Scientist: The target is a PH domain-containing protein from Pseudomonadota: MDQRDEKRAWVTAIMTFIETQPYDPDRCARYVYTEALDAQAYRYRDRRLDTLLDTIGGMSAGDEFHYSRDELVEMLRSYLRDAE

The starting nanobody, numbered sequentially along its chain, is: QVQLVESGGGVVQPGRSLRLSCAASGSLSSFTILGWYRQAPGKQRELVASIISIDDRLNYADSVKGRFTISRDNSKNTMYLQMNSLKPEDTAVYYCYARGFILARRLGRSNGNYWGQGTQVTVSS

Folding the sequences together gives this model.
Amino acid sequence: MDQRDEKRAWVTAIMTFIETQPYDPDRCARYVYTEALDAQAYRYRDRRLDTLLDTIGGMSAGDEFHYSRDELVEMLRSYLRDAE
Amino acid sequence: QVQLVESGGGVVQPGRSLRLSCAASGSLSSFTILGWYRQAPGKQRELVASIISIDDRLNYADSVKGRFTISRDNSKNTMYLQMNSLKPEDTAVYYCYARGFILARRLGRSNGNYWGQGTQVTVSS
């Protein structure tokens, strides 16, 4: 699987998690934190992906950094559209 | 290692202005959250202002809205807090803050939160 396919699989998995679970910003942040670190998603050196992952993970820093479910899903879909 | 260094604090009279600066030793564009926190004696540290880099969303504490402005200059790796119409209740140590989780992992850190050492702001007659 090439890096483009791997990155898209990651974004799709995150979006599926957000859409199929009761929405909880802290749980979303932990999911991204745990899964992305274990998979070393930072190795792709893709600044857009890094920013997206850090934004979701950053919701654990406080309520003031929370995004809505719809906002996160749109950010993720926007990444997939641009990476085509 | 990325370091954050605040400057611009001091003692001023009520109603005056101060501008705080936070210089980063690395690129500010590597961080996804930039902000200022403050801690007054005997109180918990509180968020004053922040920028979320992905959409430039600004957040301000209610107590500073309309008086304080957060900004950044990526070419100088510096963020700013313009503090106008200062009040005695603004007296605190001000800390610059940045979060860059992917950056931290590339640097071998387990913690993506970066804090400055703090700068004192005292508003007193």

Colleague: All structures and binding changes here are computed predictions, not measurements.

Scientist: What does S30N do in the nanobody's CDR1?

Colleague: Predicted binding is much weaker. Ser30 only grazes the target's Arg47, and with asparagine there is no reliable pose. So small a contact doesn't explain the loss, and the working design remains the starting sequence.

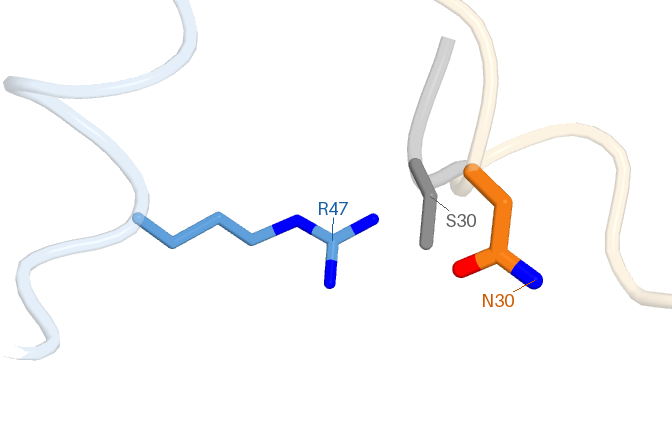
S30N beside the target's Arg47, with the old side chain gray, the new one orange and target residues blue. These views use one predicted model apiece and draw its polar contacts as dashes; the text counts only contacts that most of the models share.

Scientist: And I52V, in CDR2?

Colleague: It is predicted to weaken binding sharply. Ile52 rests against the target's Phe65 and Tyr67, while the mutant has no dependable placement. Valine is one carbon shorter and may not reach far enough to cover both rings.

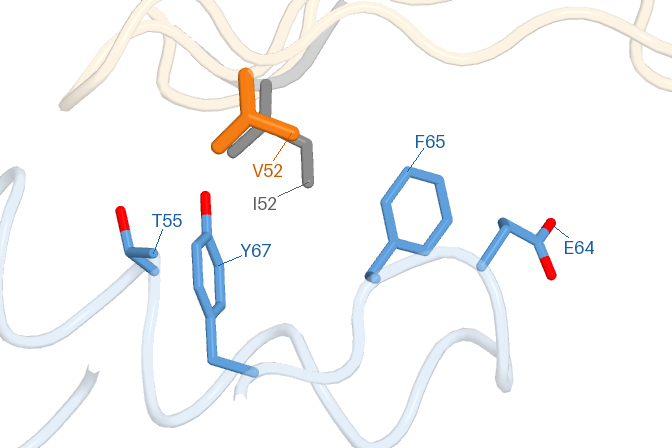
I52V with the target's Thr55, Glu64, Phe65 and Tyr67.

Scientist: How about T32H in CDR1 together with D55I in CDR2?

Colleague: That mutant comes out far behind in the prediction, with an uncertain pose. Thr32 lies against the target's Thr51 and Asp54, and our Asp55 hydrogen-bonds to its Tyr67. Histidine could crowd the helix and isoleucine cannot make that bond, so either might be responsible.

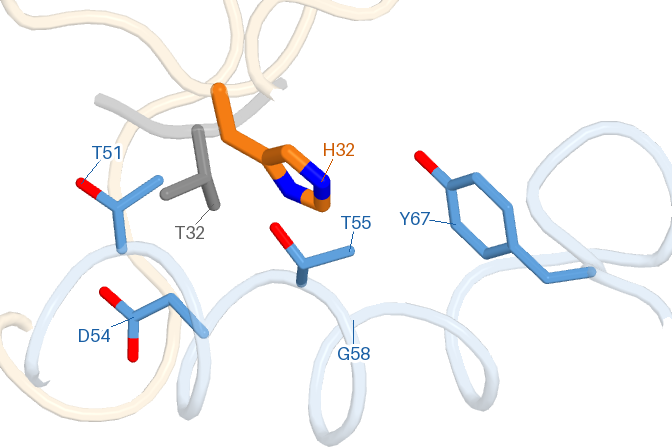
T32H with the target's Thr51, Asp54, Thr55, Gly58 and Tyr67.

Scientist: What happens in CDR3 with F101Y and I102Q?

Colleague: Predicted binding is greatly reduced, and no clear pose emerges. Phe101 contacts the target's Tyr33 and Leu37, and Ile102 its Tyr42, Asp50 and Asp54. Both mutations add polar groups, which may suit this partly hydrophobic surface poorly.

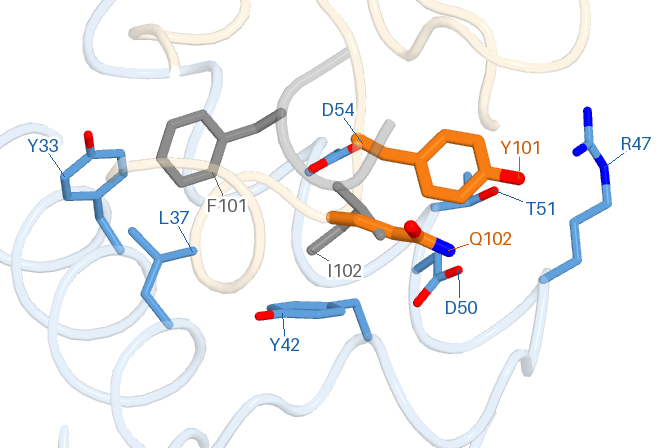
F101Y and I102Q laid onto the earlier design's pose, near target residues including Tyr33, Leu37, Tyr42 and Asp54.

Scientist: What about I54P in CDR2?

Colleague: The modelled interface deteriorates badly. Our Ile54 nestles among the target's Thr51, Leu52, Thr55 and Met75, whereas the proline mutant cannot be placed with confidence. Proline probably fills that space poorly, and it also constrains the backbone.

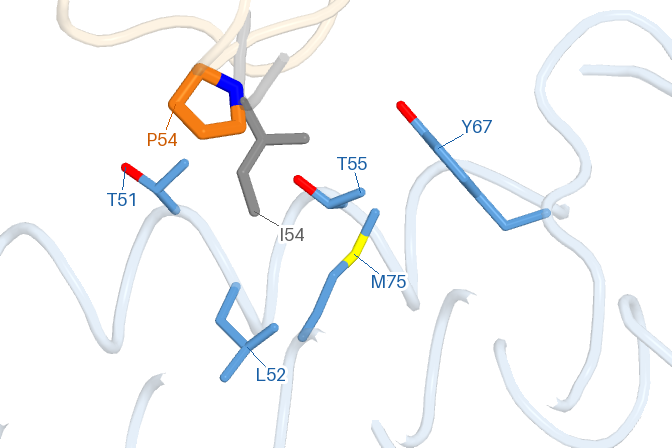
I54P laid onto the earlier design's pose, with the target's Thr51, Leu52, Thr55, Tyr67 and Met75.

Scientist: Suppose I54A is paired with I102F, in CDR3?

Colleague: Predicted binding is far weaker, with no trustworthy pose. Alanine removes most of the side chain that meets the target's Leu52 and Met75, while phenylalanine adds bulk beside its Tyr42. Their effects can't be separated.

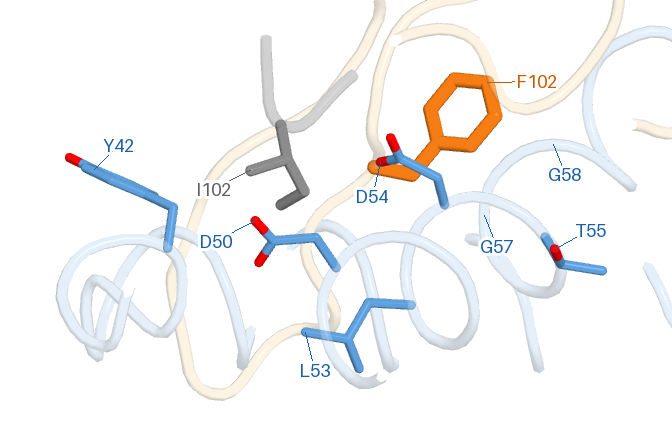
I102F laid onto the earlier design's pose, near target residues including Tyr42, Asp50, Leu53 and Asp54.

Scientist: And I54G alone?

Colleague: It falls far behind in the prediction and has no settled pose. Glycine offers no side chain to the target's Leu52 and Met75, and it makes the loop more flexible. That suggests Ile54 serves as an anchor.

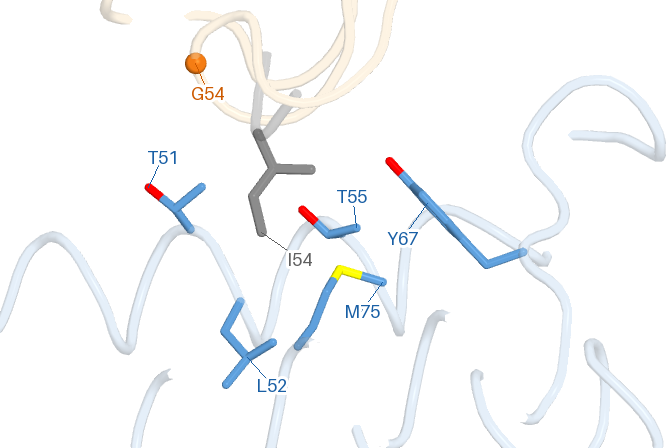
I54G with the target's Thr51, Leu52, Thr55, Tyr67 and Met75.

Scientist: How does S50G in CDR2 fare alongside I102R?

Colleague: Predicted binding is reduced. Gly50 loses serine's contact with the target's Phe65. Arg102 forms a salt bridge with the target's Asp50, but also approaches its like-charged Arg47, and our Phe101 loses a backbone hydrogen bond to its Asp54. The new bridge apparently doesn't cover the pair's costs.

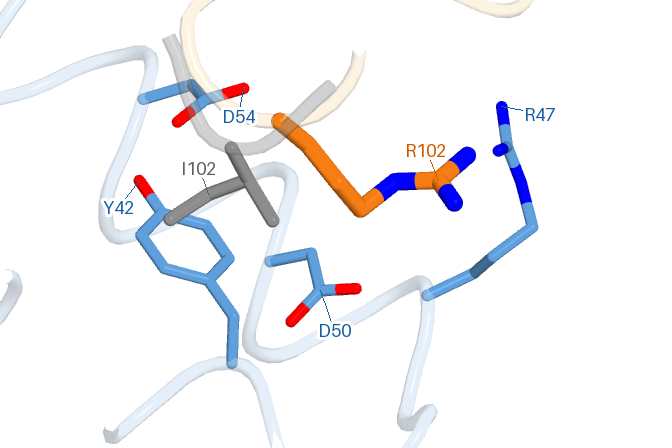
I102R with the target's Tyr42, Arg47, Asp50 and Asp54.

Scientist: What of I52K with S110M, in CDR3?

Colleague: Together they are predicted to weaken binding greatly, leaving the pose unresolved. Ser110 has no lasting target contact, whereas lysine puts a charge where Ile52 covers the target's Phe65 and Tyr67. I suspect the lysine, though it isn't tested alone.

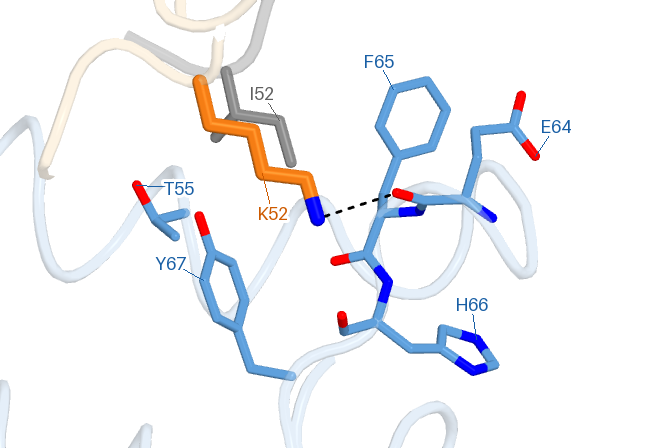
I52K with the target's Thr55, Glu64, Phe65, His66 and Tyr67.

Scientist: And the CDR2 neighbours I54L and D55E?

Colleague: Predicted binding drops steeply, with no convincing pose. Both mutations keep the chemistry but alter the shape. Leucine's different branching may fit worse against the target's Leu52 and Met75, or the longer glutamate may misplace the hydrogen bond to its Tyr67.

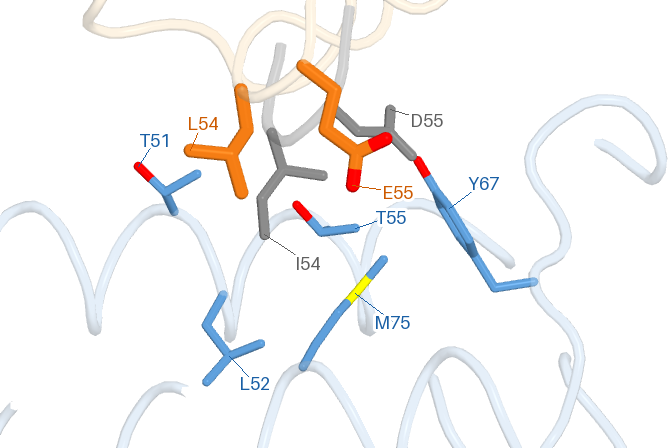
I54L and D55E laid onto the earlier design's pose, with the target's Thr51, Leu52, Thr55, Tyr67 and Met75.

Scientist: What does G100S do in CDR3?

Colleague: Predicted binding is improved. Gly100 scarcely meets the target's Asp54, but serine hydrogen-bonds to it. A small hydroxyl is a good partner for a carboxylate, which plausibly outweighs the loss of our Ser29's bond to the target's Arg47. G100S joins the working design.

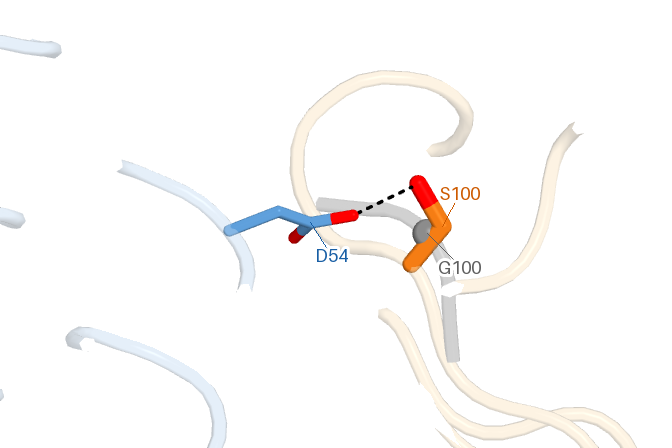
G100S with the target's Asp54.

Scientist: And next door, R99Y?

Colleague: The modelled interface improves. Arg99 touches the target's Gly58 and Ala61 and hydrogen-bonds to its Ser60. Tyrosine instead lies over the target's Gly57 and Gly58, bonding to the Gly57 backbone. Glycines leave a helix's backbone exposed, which probably suits a flat ring with a hydroxyl. R99Y is carried forward too.

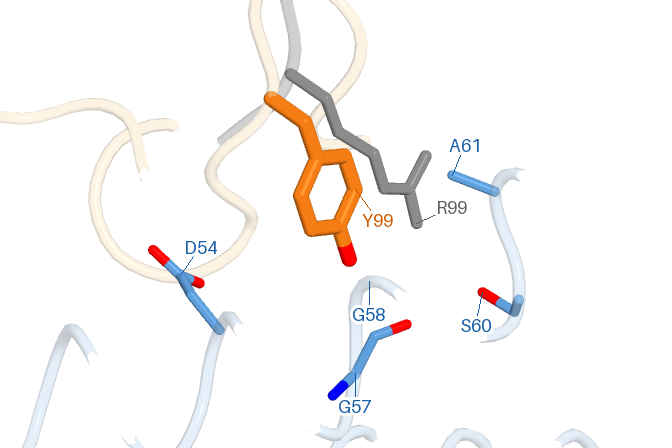
R99Y with the target's Asp54, Gly57, Gly58, Ser60 and Ala61.

Scientist: Further along CDR3, what about F101L with R105F?

Colleague: The pair comes out ahead in the prediction. Leu101 touches less of the target than phenylalanine does, but keeps its Tyr33 and the backbone bond to its Asp54. Phe105 retains arginine's contacts with the target's Leu37 and Tyr42 and adds Tyr33 and Ala36. The ring may suit this hydrophobic patch, with leucine making room, but neither earns the credit alone. Both enter the working design.

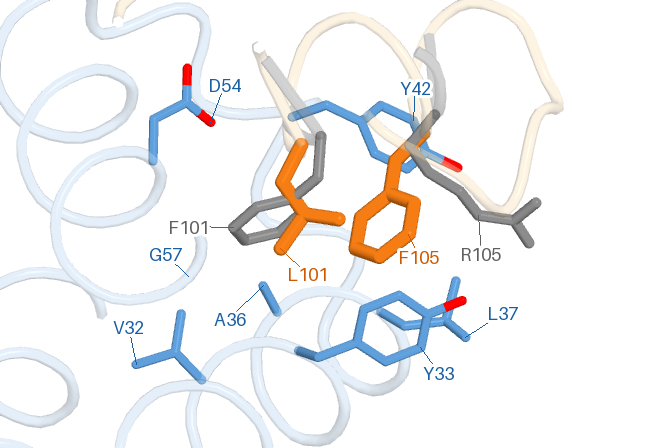
F101L and R105F near target residues including Tyr33, Ala36, Leu37 and Tyr42.

Scientist: From there, how do I102Y and F105S perform?

Colleague: Predicted binding is much reduced. Tyr102 gains a hydrogen bond to the target's Arg45 but loses isoleucine's contact with its Leu53. Ser105 keeps only the target's Tyr42, giving up Tyr33, Ala36 and Leu37. The lost hydrophobic packing probably matters more than the added bond.

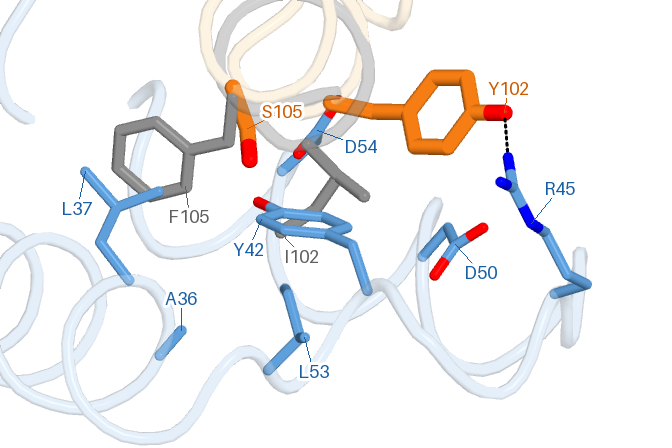
I102Y and F105S near target residues including Ala36, Leu37, Tyr42, Arg45 and Leu53.

Scientist: What if I52Y is combined with I102R?

Colleague: The modelled interface deteriorates severely, and no pose is reliable. Tyrosine may be too bulky against the target's Phe65 and Tyr67, while arginine brings charge where Ile102 meets its Tyr42 and Leu53. Either could contribute.

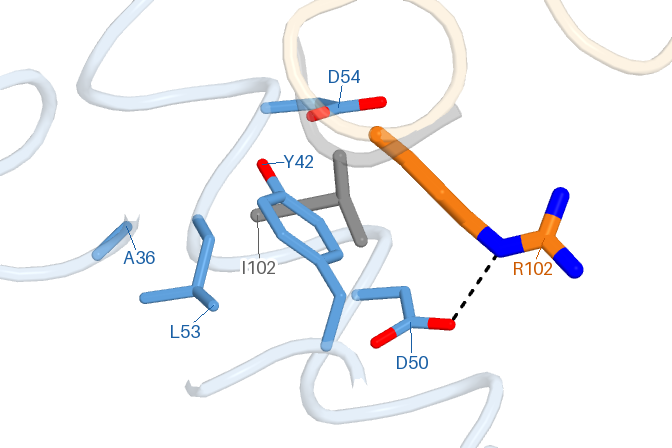
I102R with the target's Ala36, Tyr42, Asp50, Leu53 and Asp54.

Scientist: And D55P in CDR2 with R106L in CDR3?

Colleague: They are predicted to weaken binding substantially. Pro55 loses aspartate's hydrogen bond to the target's Tyr67, and our Ile54 slips off its Leu52 and Thr55. Leu106 still touches the target's Tyr42 and avoids charge repulsion from its Arg45, but forfeits the salt bridge to its Asp50. Both loops give something up, so the cause is ambiguous.

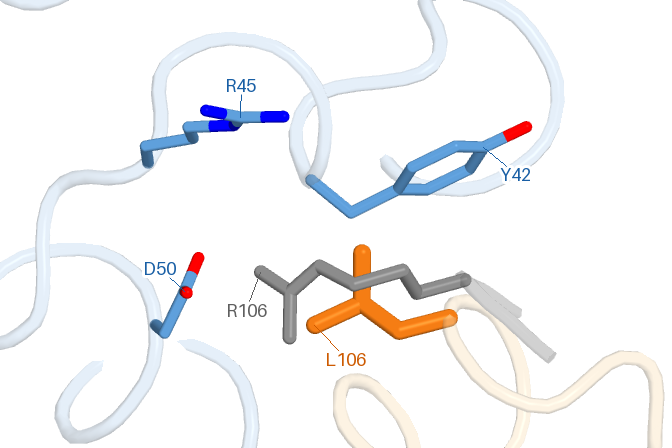
R106L with the target's Tyr42, Arg45 and Asp50.

Scientist: How does I54V compare?

Colleague: Predicted binding is essentially unchanged. Valine keeps the target's Thr51, Thr55 and Met75, trading its Leu52 for Tyr67. Like isoleucine, and unlike the earlier replacements, valine branches right next to the backbone, so that shape may be what counts. The working design keeps Ile54.

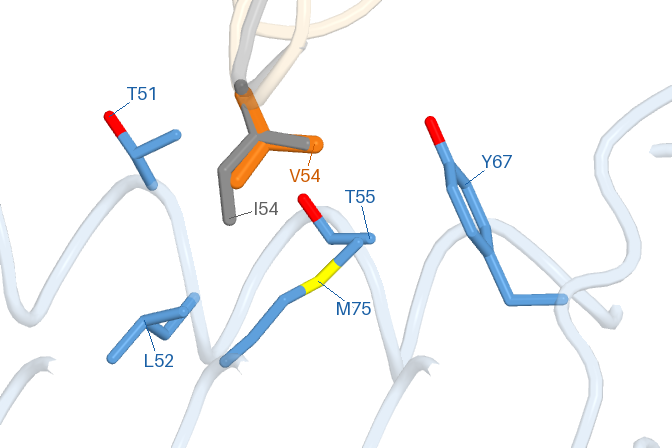
I54V with the target's Thr51, Leu52, Thr55, Tyr67 and Met75.

Scientist: And S53P, beside it in CDR2?

Colleague: Predicted binding is weaker. Ser53 only brushes the target's Thr51, and proline makes no persistent contact. However, our Ile54 loses the target's Leu52 and Thr55, and our Thr32 its hydrogen bond to the target's Asp54. Proline may reshape the loop and unseat its neighbours.

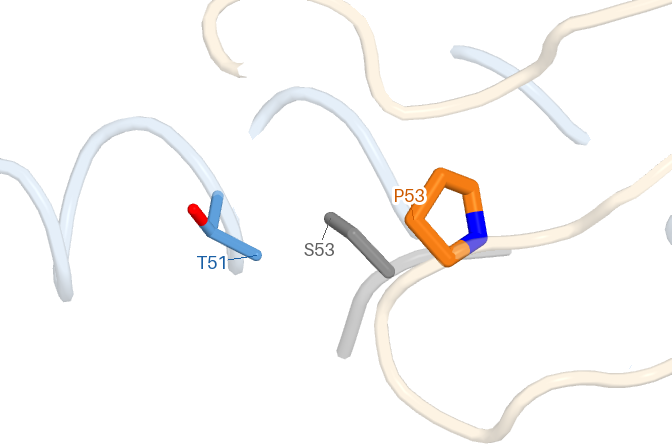
S53P with the target's Thr51.

Scientist: Which design is best overall?

Colleague: The one carrying R99Y, G100S, F101L and R105F, all in CDR3. Its predicted binding is far stronger than the start's, and its interface is modelled with confidence.

Its sequence is: QVQLVESGGGVVQPGRSLRLSCAASGSLSSFTILGWYRQAPGKQRELVASIISIDDRLNYADSVKGRFTISRDNSKNTMYLQMNSLKPEDTAVYYCYAYSLILAFRLGRSNGNYWGQGTQVTVSS

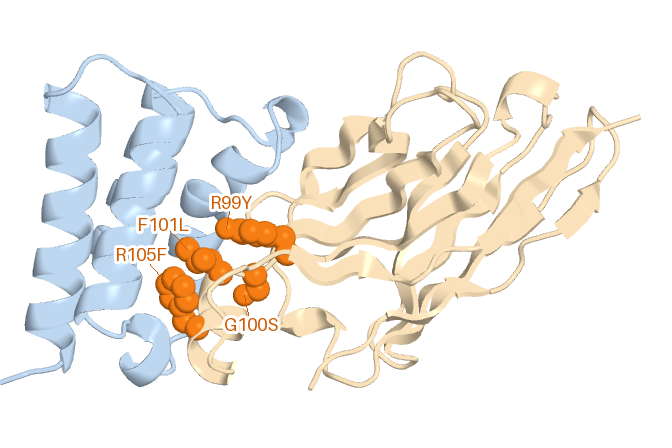
The final complex, with the target pale blue, the nanobody pale orange and side chains that differ from the start as orange spheres.

Scientist: So what does this target want from a binder?

Colleague: The predictions favor closely fitted hydrophobic side chains supported by specific polar bonds. In CDR2, that means isoleucine at 52 against the target's Phe65 and Tyr67, and isoleucine or valine at 54 against its Thr51, Thr55 and Met75. The best design also keeps our Asp55 bonded to the target's Tyr67 and our Arg57 paired with its Glu71.

In CDR3, they favor tyrosine at 99 over the target's Gly57 and Gly58, and serine at 100 bonding to its Asp54, which the backbones of our 101 and 102 also hold. Leu101 and Phe105 are favored as a pair on the patch around the target's Tyr33 and Leu37, with Ile102 against its Tyr42 and Leu53, and Arg106 bridging to its Asp50.

They argue against shortening Ile52, glycine at 54, proline at 53 or 54, and asparagine at 30. Replacing Asp55 or Ile102 also looks risky, though that evidence comes only from double mutants.